Student: The target is a DUF4296 domain-containing protein from Fodinibius.

Target sequence: MKWLSLLIFLLLLSTSSCSENPSKPDQLIKEDKYIDLMVELQLVRSYGETNSLDSLTVDSLTDEIFQKYETTDSVFVQSHNYYQQFPEKQLSRIEKAIERLKMDQVSDTTKQDTTTN

Starting minibinder: NKELKKAFKRAKKAIKKLIKKLKKAPHIPPDDFFEVLRFLLKIDFFKSQPPFDDEDIEELIKLEIELLKVFKEKAKGNKGFNRFFRFLLRSLRR

Predicted structure:
């Protein structure tokens, strides 16, 4: 019985150790690009929801974003799954994404306010 | 795990407060829209994390549905918000 208890304990230790280093995908989007891409894709999804856009229109907007960042849906999904395996960093990335979007909005609003009216 | 569960608890409280605020408002101010985006991203993140059980995920899905319902209702036909939204999308397309 002591041998079985030791084996179970060793198995538990092994499972804890196995999760240390998630595999990087072959084509990982660099973190800086990923942060902007993540929030831009969410913005398009939210726009489609609130305006009842058909799937072709949402796909077209999404493809424009992927083209801008020179990437694909498949590469993004793989990168997203990788980055989500680092909980504290991913929460920080979400905060950065929102703050960048806010700063972009302020900059563009200032420029356009001088020409509107 | 402990820090992640703290973040989850804070996010649930903040989502509930945002839903209440949006229900009272006649429209969606820009700051509240950025909060909607933040929490939609955080909900997706929390759903992917191992330490949360089925009860936690079910609660999070219910909050997501309610947040999206209120967001759609307040955005529908609101010309000021839709102009702001299109402005953001145009800025991203540069």
């Amino acid at each position: 019985m002591k041998w079985l208890s030791l084996l179970i304990f060793l198995l538990l230790l092994s499972t804890s150790s196995c999760s240390e280093n998630p595999s990087k995908p072959d084509q990982l989007i660099k973190e800086d690009k990923y942060i902007d891409l993540m929030v831009e894709l969410q913005l398009v999804r939210s726009y489609g929801e609130t305006n009842s856009l058909d799937s072709l229109t949402v796909d077209s907007l999404t493809d424009e974003i992927f083209q801008k960042y020179e990437t694909t849906d498949s590469v993004f999904v793989q990168s997203h799954n990788y980055y989500q395996q680092f909980p504290e960093k991913q929460l920080s990335r979400i905060e950065k994404a929102i703050e960048r979007l806010k700063m972009d909005q302020v900059s563009d609003t200032t420029k356009q306010d001088t020409t509107t009216n | 795990n402990k820090e992640l569960k703290k973040a989850f608890k804070r996010a649930k409280k903040a989502i509930k407060k945002l839903i209440k605020k949006l229900k009272k408002a006649p429209h969606i101010p820009p700051d509240d829209f950025f909060e909607v985006l933040r929490f939609l991203l955080k909900i997706d993140f929390f759903k992917s994390q191992p330490p949360f059980d089925d009860e936690d995920i079910e609660e999070l899905i219910k909050l997501e549905i309610e947040l999206l319902k209120v967001f759609k209702e307040k955005a529908k036909g609101n010309k000021g918000f839709n102009r702001f939204f299109r402005f953001l999308l145009r800025s991203l397309r540069r």

Tutor: Every structure and outcome here is a computed prediction, not a measurement.

Student: Would you expect the binder edits K72Y and F87N to destabilise the complex?

Tutor: No, predicted stability stays about the same. On the binder's third helix, Y72 trades a salt bridge to target E49 for packing against E49 and T50 and a hydrogen bond to S52. On the fourth, N87 lets go of target D108, T109 and Q112. The starting design remains the current lead.

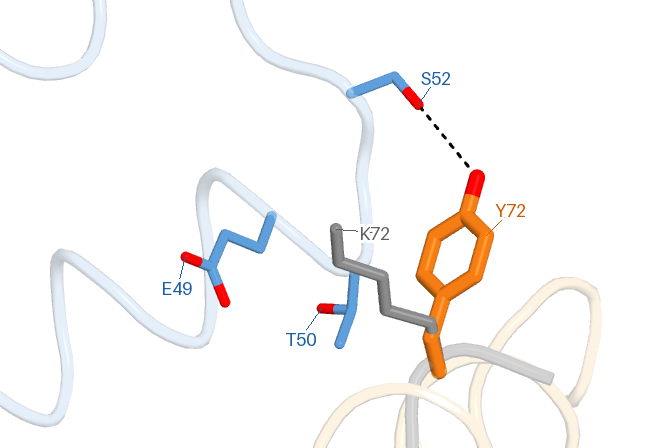
K72Y beside target E49, T50 and S52, with the old side chain gray, the new one orange and target residues blue. These views use one predicted model apiece and draw its polar contacts as dashes; some don't hold up in repeat predictions, and the text doesn't count them.

Student: After F45L and F87L, is the binder predicted to bind more or less avidly?

Tutor: Apparently neither; modelled binding looks unchanged. F45, on the binder's second helix, rests against target P87, Q90, L91 and I94. Leucine loses I94 but reaches Q84 and keeps the rest, so a ring may be unnecessary. Binder L87 only grazes target D108. Neither edit is kept.

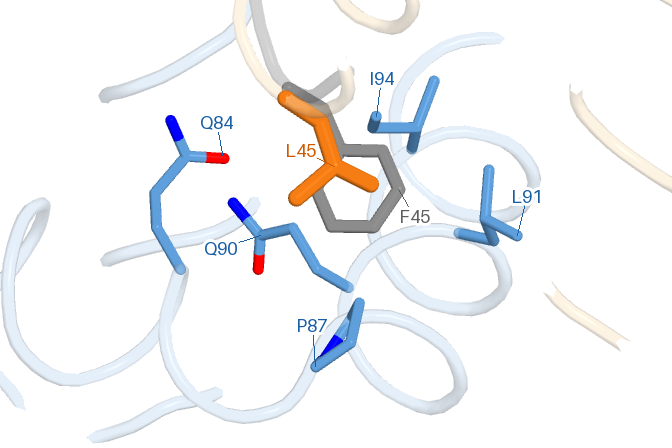
F45L with target Q84, P87, Q90, L91 and I94.

Student: How do F45R and F71L alter the interaction?

Tutor: It is predicted to be greatly diminished, with no reliable bound arrangement, so both are dropped. Arginine brings charge to a largely nonpolar patch, while leucine replaces the binder ring that lies against target S46 and T50. Either could be responsible.

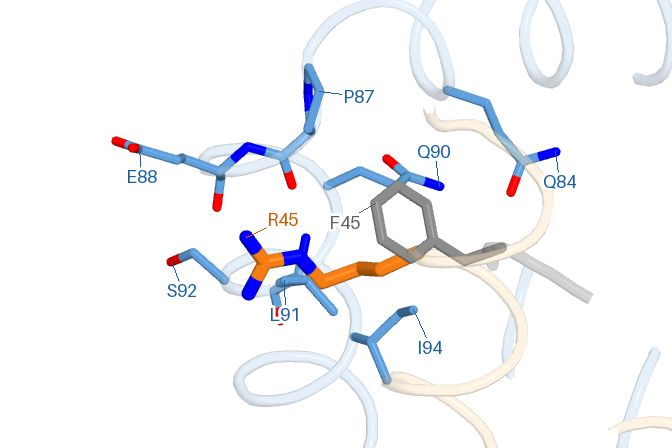
F45R overlaid on the earlier pose, near target P87, Q90, L91 and I94.

Student: Would E3K with K42L destabilise the complex?

Tutor: No, predicted stability likely stays the same. K3, on the binder's first helix, forms a salt bridge with target E88. Binder L42 keeps touching target I94 but gives up L91 and the salt bridge to E95. Gain and loss may cancel, or both may matter little. The current lead stands.

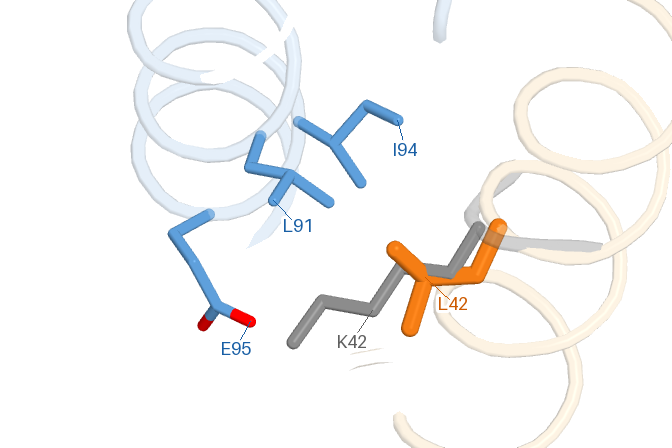
K42L with target L91, I94 and E95.

Student: With R38M and F45M, is predicted binding more or less avid?

Tutor: Neither, the predictions suggest. Binder M38 still lies against target I98, losing both the salt bridge to E95 and a potentially repulsive approach to K102. Binder M45 covers the same residues as leucine does there, so a flexible nonpolar chain seems adequate. These edits are not carried forward.

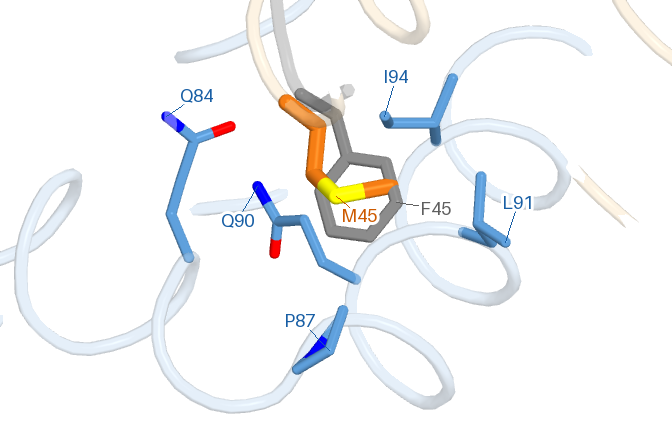
F45M with target Q84, P87, Q90, L91 and I94.

Student: State how F45W and F71W alter the interaction.

Tutor: The predicted interaction is sharply diminished. Binder W45 hydrogen-bonds to the backbone of target Q84 but leaves the hydrophobic L91 and I94. Binder W71 hardly reaches target S46 and T50, and nearby binder A75 loses T50. The larger rings may fit poorly, though I cannot separate their effects. Both are discarded.

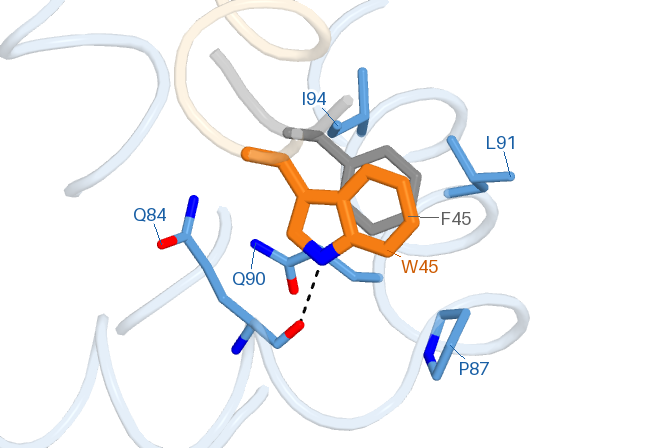
F45W with target Q84, P87, Q90, L91 and I94.

Student: Would you expect F33L and L68K to destabilise the complex?

Tutor: No, the complex is predicted to be stabilised. Binder L68, on the third helix, has no lasting target contact, whereas lysine packs against target E49 and forms a salt bridge. Binder L33 loses the phenylalanine's contact with target L43. The new charge pair is a plausible explanation, but neither edit is tested alone. This design becomes the current lead.

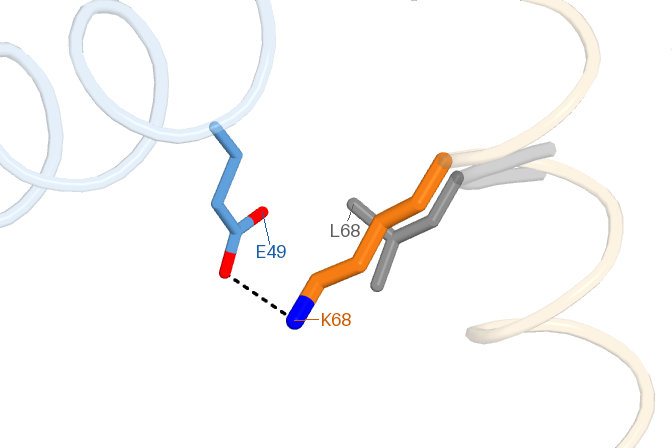
L68K with target E49.

Student: After L37T and L41S, is the binder expected to bind more or less avidly?

Tutor: Far less avidly, the predictions suggest, and no convincing pose emerges. On the binder's second helix, L37 sits against target Q42 and L43, and L41 against M38, V39, Q42 and I94. Small polar replacements probably leave this hydrophobic centre unfilled, and both favor a helix less than leucine does. The leucines stay.

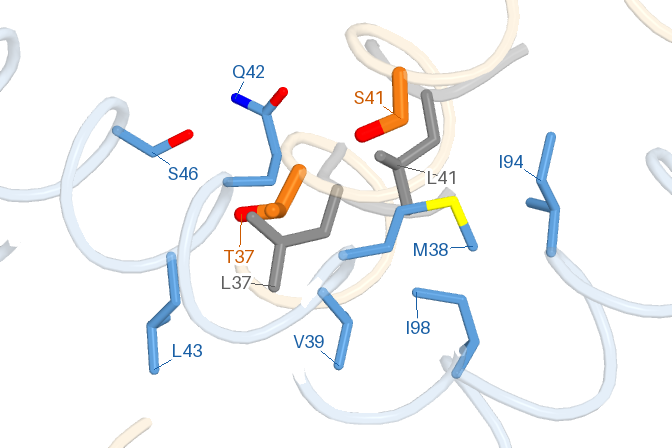
L41S and L37T overlaid on the earlier pose, among target M38, V39, Q42, L43 and I94.

Student: What do F45V and F87K do to the interaction?

Tutor: They leave it essentially unaltered in the predictions. Binder V45 retains target P87, Q90 and L91, while binder K87 swaps packing for salt bridges to target D104 and D108. The bridge from binder K68 to target E49 disappears, which cautions against crediting it too firmly for the earlier gain. The current lead is unchanged.

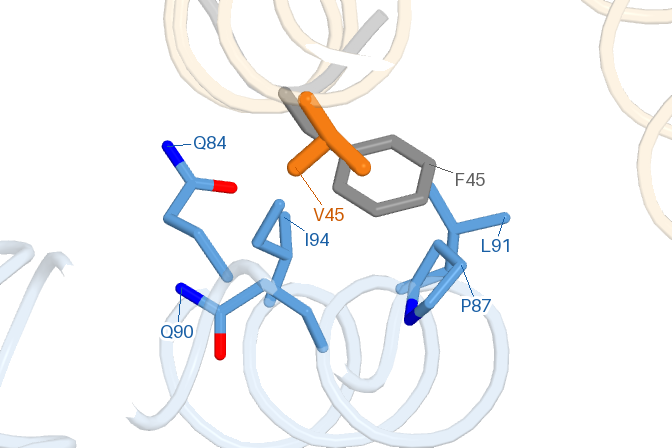
F45V with target Q84, P87, Q90, L91 and I94.

Student: Would N82T and F85V destabilise the complex?

Tutor: No, computed stability is about the same. On the binder's fourth helix, V85 releases target S46 and T50 but holds L43 and Y47, perhaps the more useful contacts. Binder N82 only brushes target N51, so threonine has little to lose. Neither is adopted.

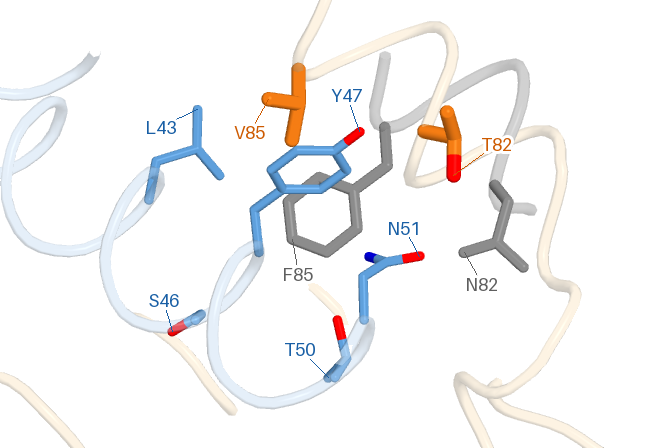
F85V and N82T with target L43, S46, Y47, T50 and N51.

Student: After L37R and R83K, is modelled binding more or less avid?

Tutor: Much less avid, by prediction. Binder R37 hydrogen-bonds to target S46 instead of packing against Q42 and L43, and binder L40 and L41 lose target Q42 and M38, respectively. Binder K83 loses target Q112. I suspect the charge in the hydrophobic centre more than that conservative swap. Both are rejected.

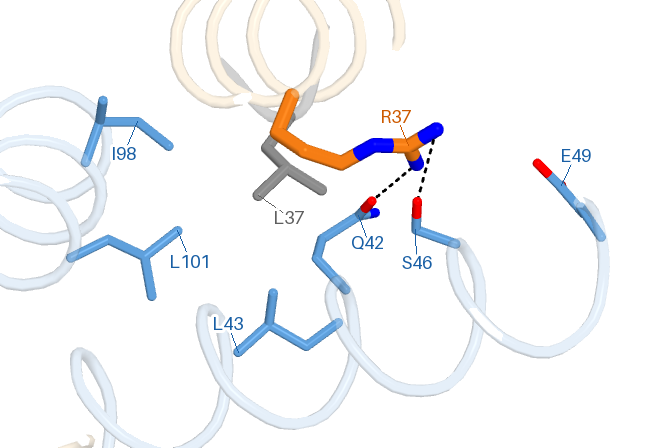
L37R with target Q42, L43, S46, I98 and L101.

Student: State how N82A and F87T alter the interaction.

Tutor: The modelled interaction is effectively unaltered. Binder A82 skims target Y47, and T87 keeps only a faint touch on target D108. The hydrogen bond from binder D44 to target H80 also goes. Position 87 has now taken polar, charged and aliphatic replacements, so its ring looks dispensable. The current lead stays.

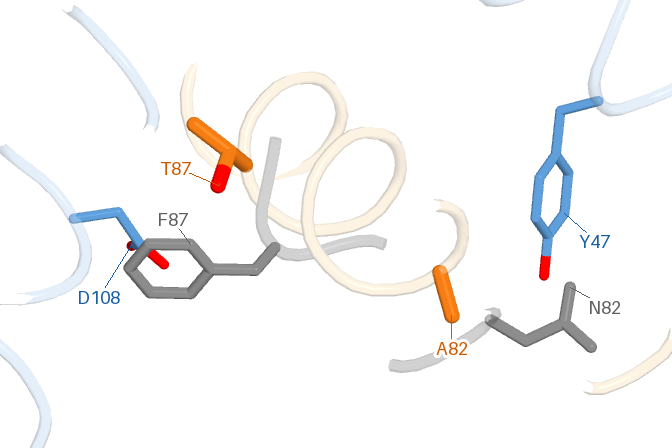
F87T and N82A near target Y47 and D108, with the old binder overlaid on the new pose.

Student: Would you expect P30N and F84H to destabilise the complex?

Tutor: No, modelled stability holds steady. Binder N30 settles against target Q105, which proline scarcely reaches. Binder H84 keeps Q105 and adds target L43 and L101. The contacts don't explain why this extra packing brings no gain, and the edits are left behind.

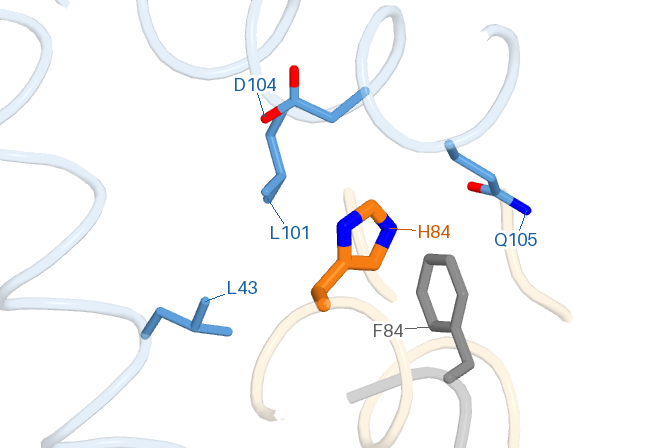
F84H near target L43, L101, D104 and Q105, with the old binder overlaid on the new pose.

Student: With R38N and L89R, is the binder predicted to bind more or less avidly?

Tutor: Far less avidly, as modelled. Binder N38 keeps target I98 and loses the E95 salt bridge, but so does methionine without evident cost. That points toward binder position 89, where leucine packs against target L43, V44 and Y47, and arginine abandons them, merely grazing target K68. Asparagine could still contribute. Neither is retained.

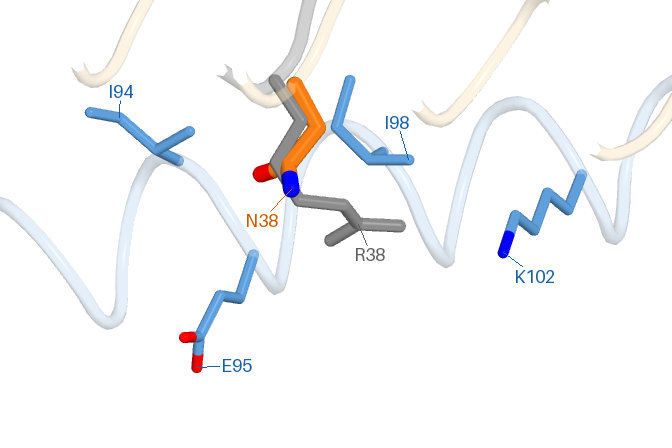
R38N with target I94, E95, I98 and K102.

Student: How do A7L and F45Y alter the interaction?

Tutor: It is predicted to be diminished. Binder L7 gains packing on target L91, and binder Y45 trades target I94 for Q84, as the tolerated leucine and methionine do. Elsewhere, binder D44 loses target H80, and binder E3 approaches the like-charged target E88. Crowding or the added hydroxyl may hurt, but the contacts give no clear cause. The current lead holds.

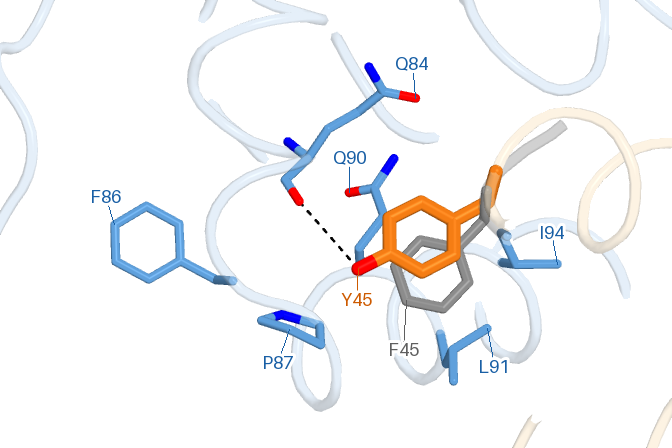
F45Y with target Q84, P87, Q90, L91 and I94.

Student: Would D44E and L92I destabilise the complex?

Tutor: No, the modelled complex is likely stabilised. The longer E44, on the binder's second helix, preserves the hydrogen bond to target H80. On the fourth helix, I92 keeps its packing on target E40 and L43 and its backbone hydrogen bond to target K68, and adds target I65. Better reach or a snugger hydrophobic fit could explain the gain. Both edits enter the current lead.

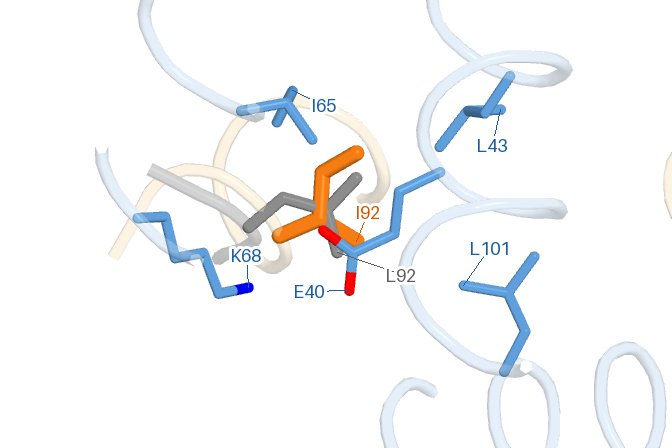
L92I with target E40, L43, I65, K68 and L101.

Student: After F34L and F85W, is computed binding more or less avid?

Tutor: Less avid, the predictions indicate. Binder L34 still meets target L101 and K102. Binder W85 loses target T50, but so does the tolerated valine. More suggestively, binder L37 and L40 both lose target Q42, so the bulkier ring or the smaller residue at 34 may unsettle the central packing. Both edits are set aside.

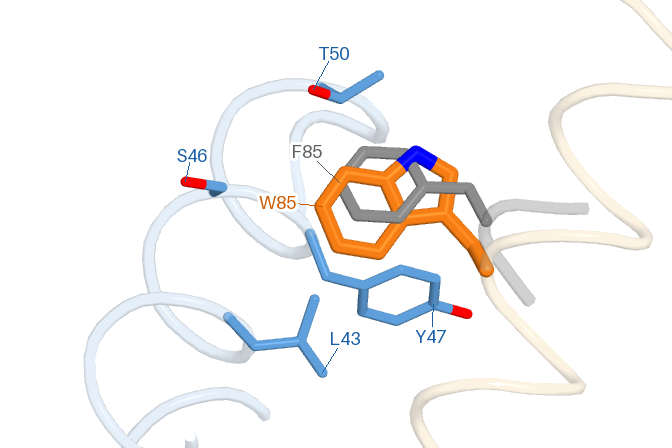
F85W with target L43, S46, Y47 and T50.

Student: State how L37Q and F46R alter the interaction.

Tutor: The computed interaction is greatly diminished. Binder Q37 hydrogen-bonds to target Q42 and S46 but loses L43, and binder L41 loses target V39. Binder R46 gives up only a slight touch on target L91. As with threonine and arginine at 37, polarity seems a poor substitute for leucine's packing, though each comes with another edit. The current lead stays.

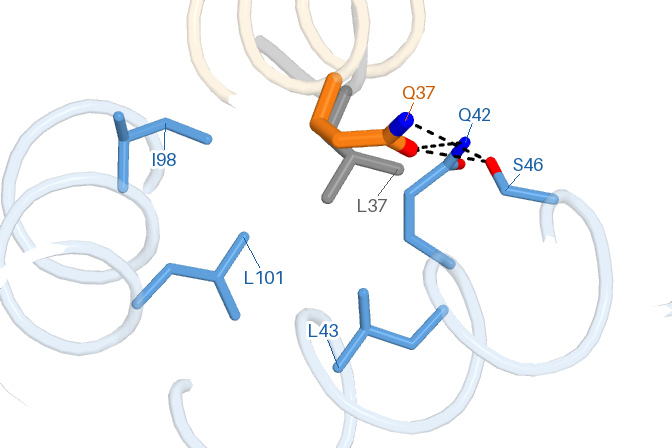
L37Q with target Q42, L43, S46, I98 and L101.

Student: Which design comes out best, and what does this target want?

Tutor: The best predicted binder adds F33L, D44E, L68K and L92I to the start, and its modelled interface is confident.

Final sequence: NKELKKAFKRAKKAIKKLIKKLKKAPHIPPDDLFEVLRFLLKIEFFKSQPPFDDEDIEELIKLEIELKKVFKEKAKGNKGFNRFFRFLLRSIRR

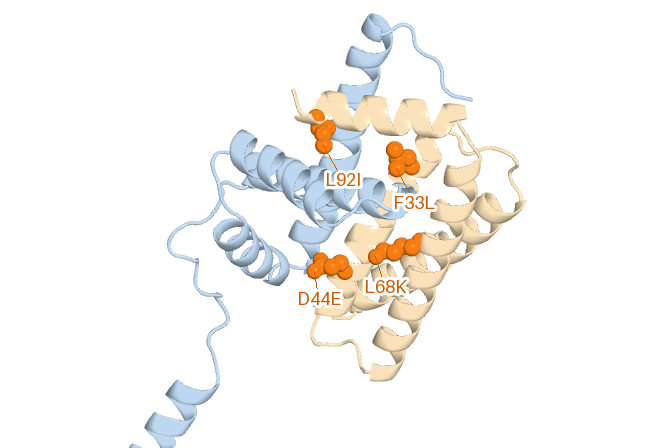
The final complex, with the target pale blue, the binder pale orange and side chains that differ from the start as orange spheres.

Tutor: The predictions favor a hydrophobic centre built from the binder's second and fourth helices. Binder L37 and L41 cover target M38, V39, Q42, L43 and I94, while F85, L89 and I92 cover the target surface around L43, Y47 and I65. Binder position 45 suits phenylalanine, leucine, methionine or valine against target P87 and L91, and 85 also accepts valine.

Around that centre, the favored design has binder E44 hydrogen-bonding to target H80 and binder K68 pairing with target E49. Binder positions 82 and 87 look permissive, and extra salt bridges do not guarantee a predicted gain.

The predictions argue against polar or charged residues at binder 37, 41 and 89, against arginine, tyrosine or tryptophan at 45, and against tryptophan at 85. They also suggest leaving binder F34 and F71 alone. Since every design pairs its edits, these preferences are inferences, with the most consistent warning at 37: keep it hydrophobic.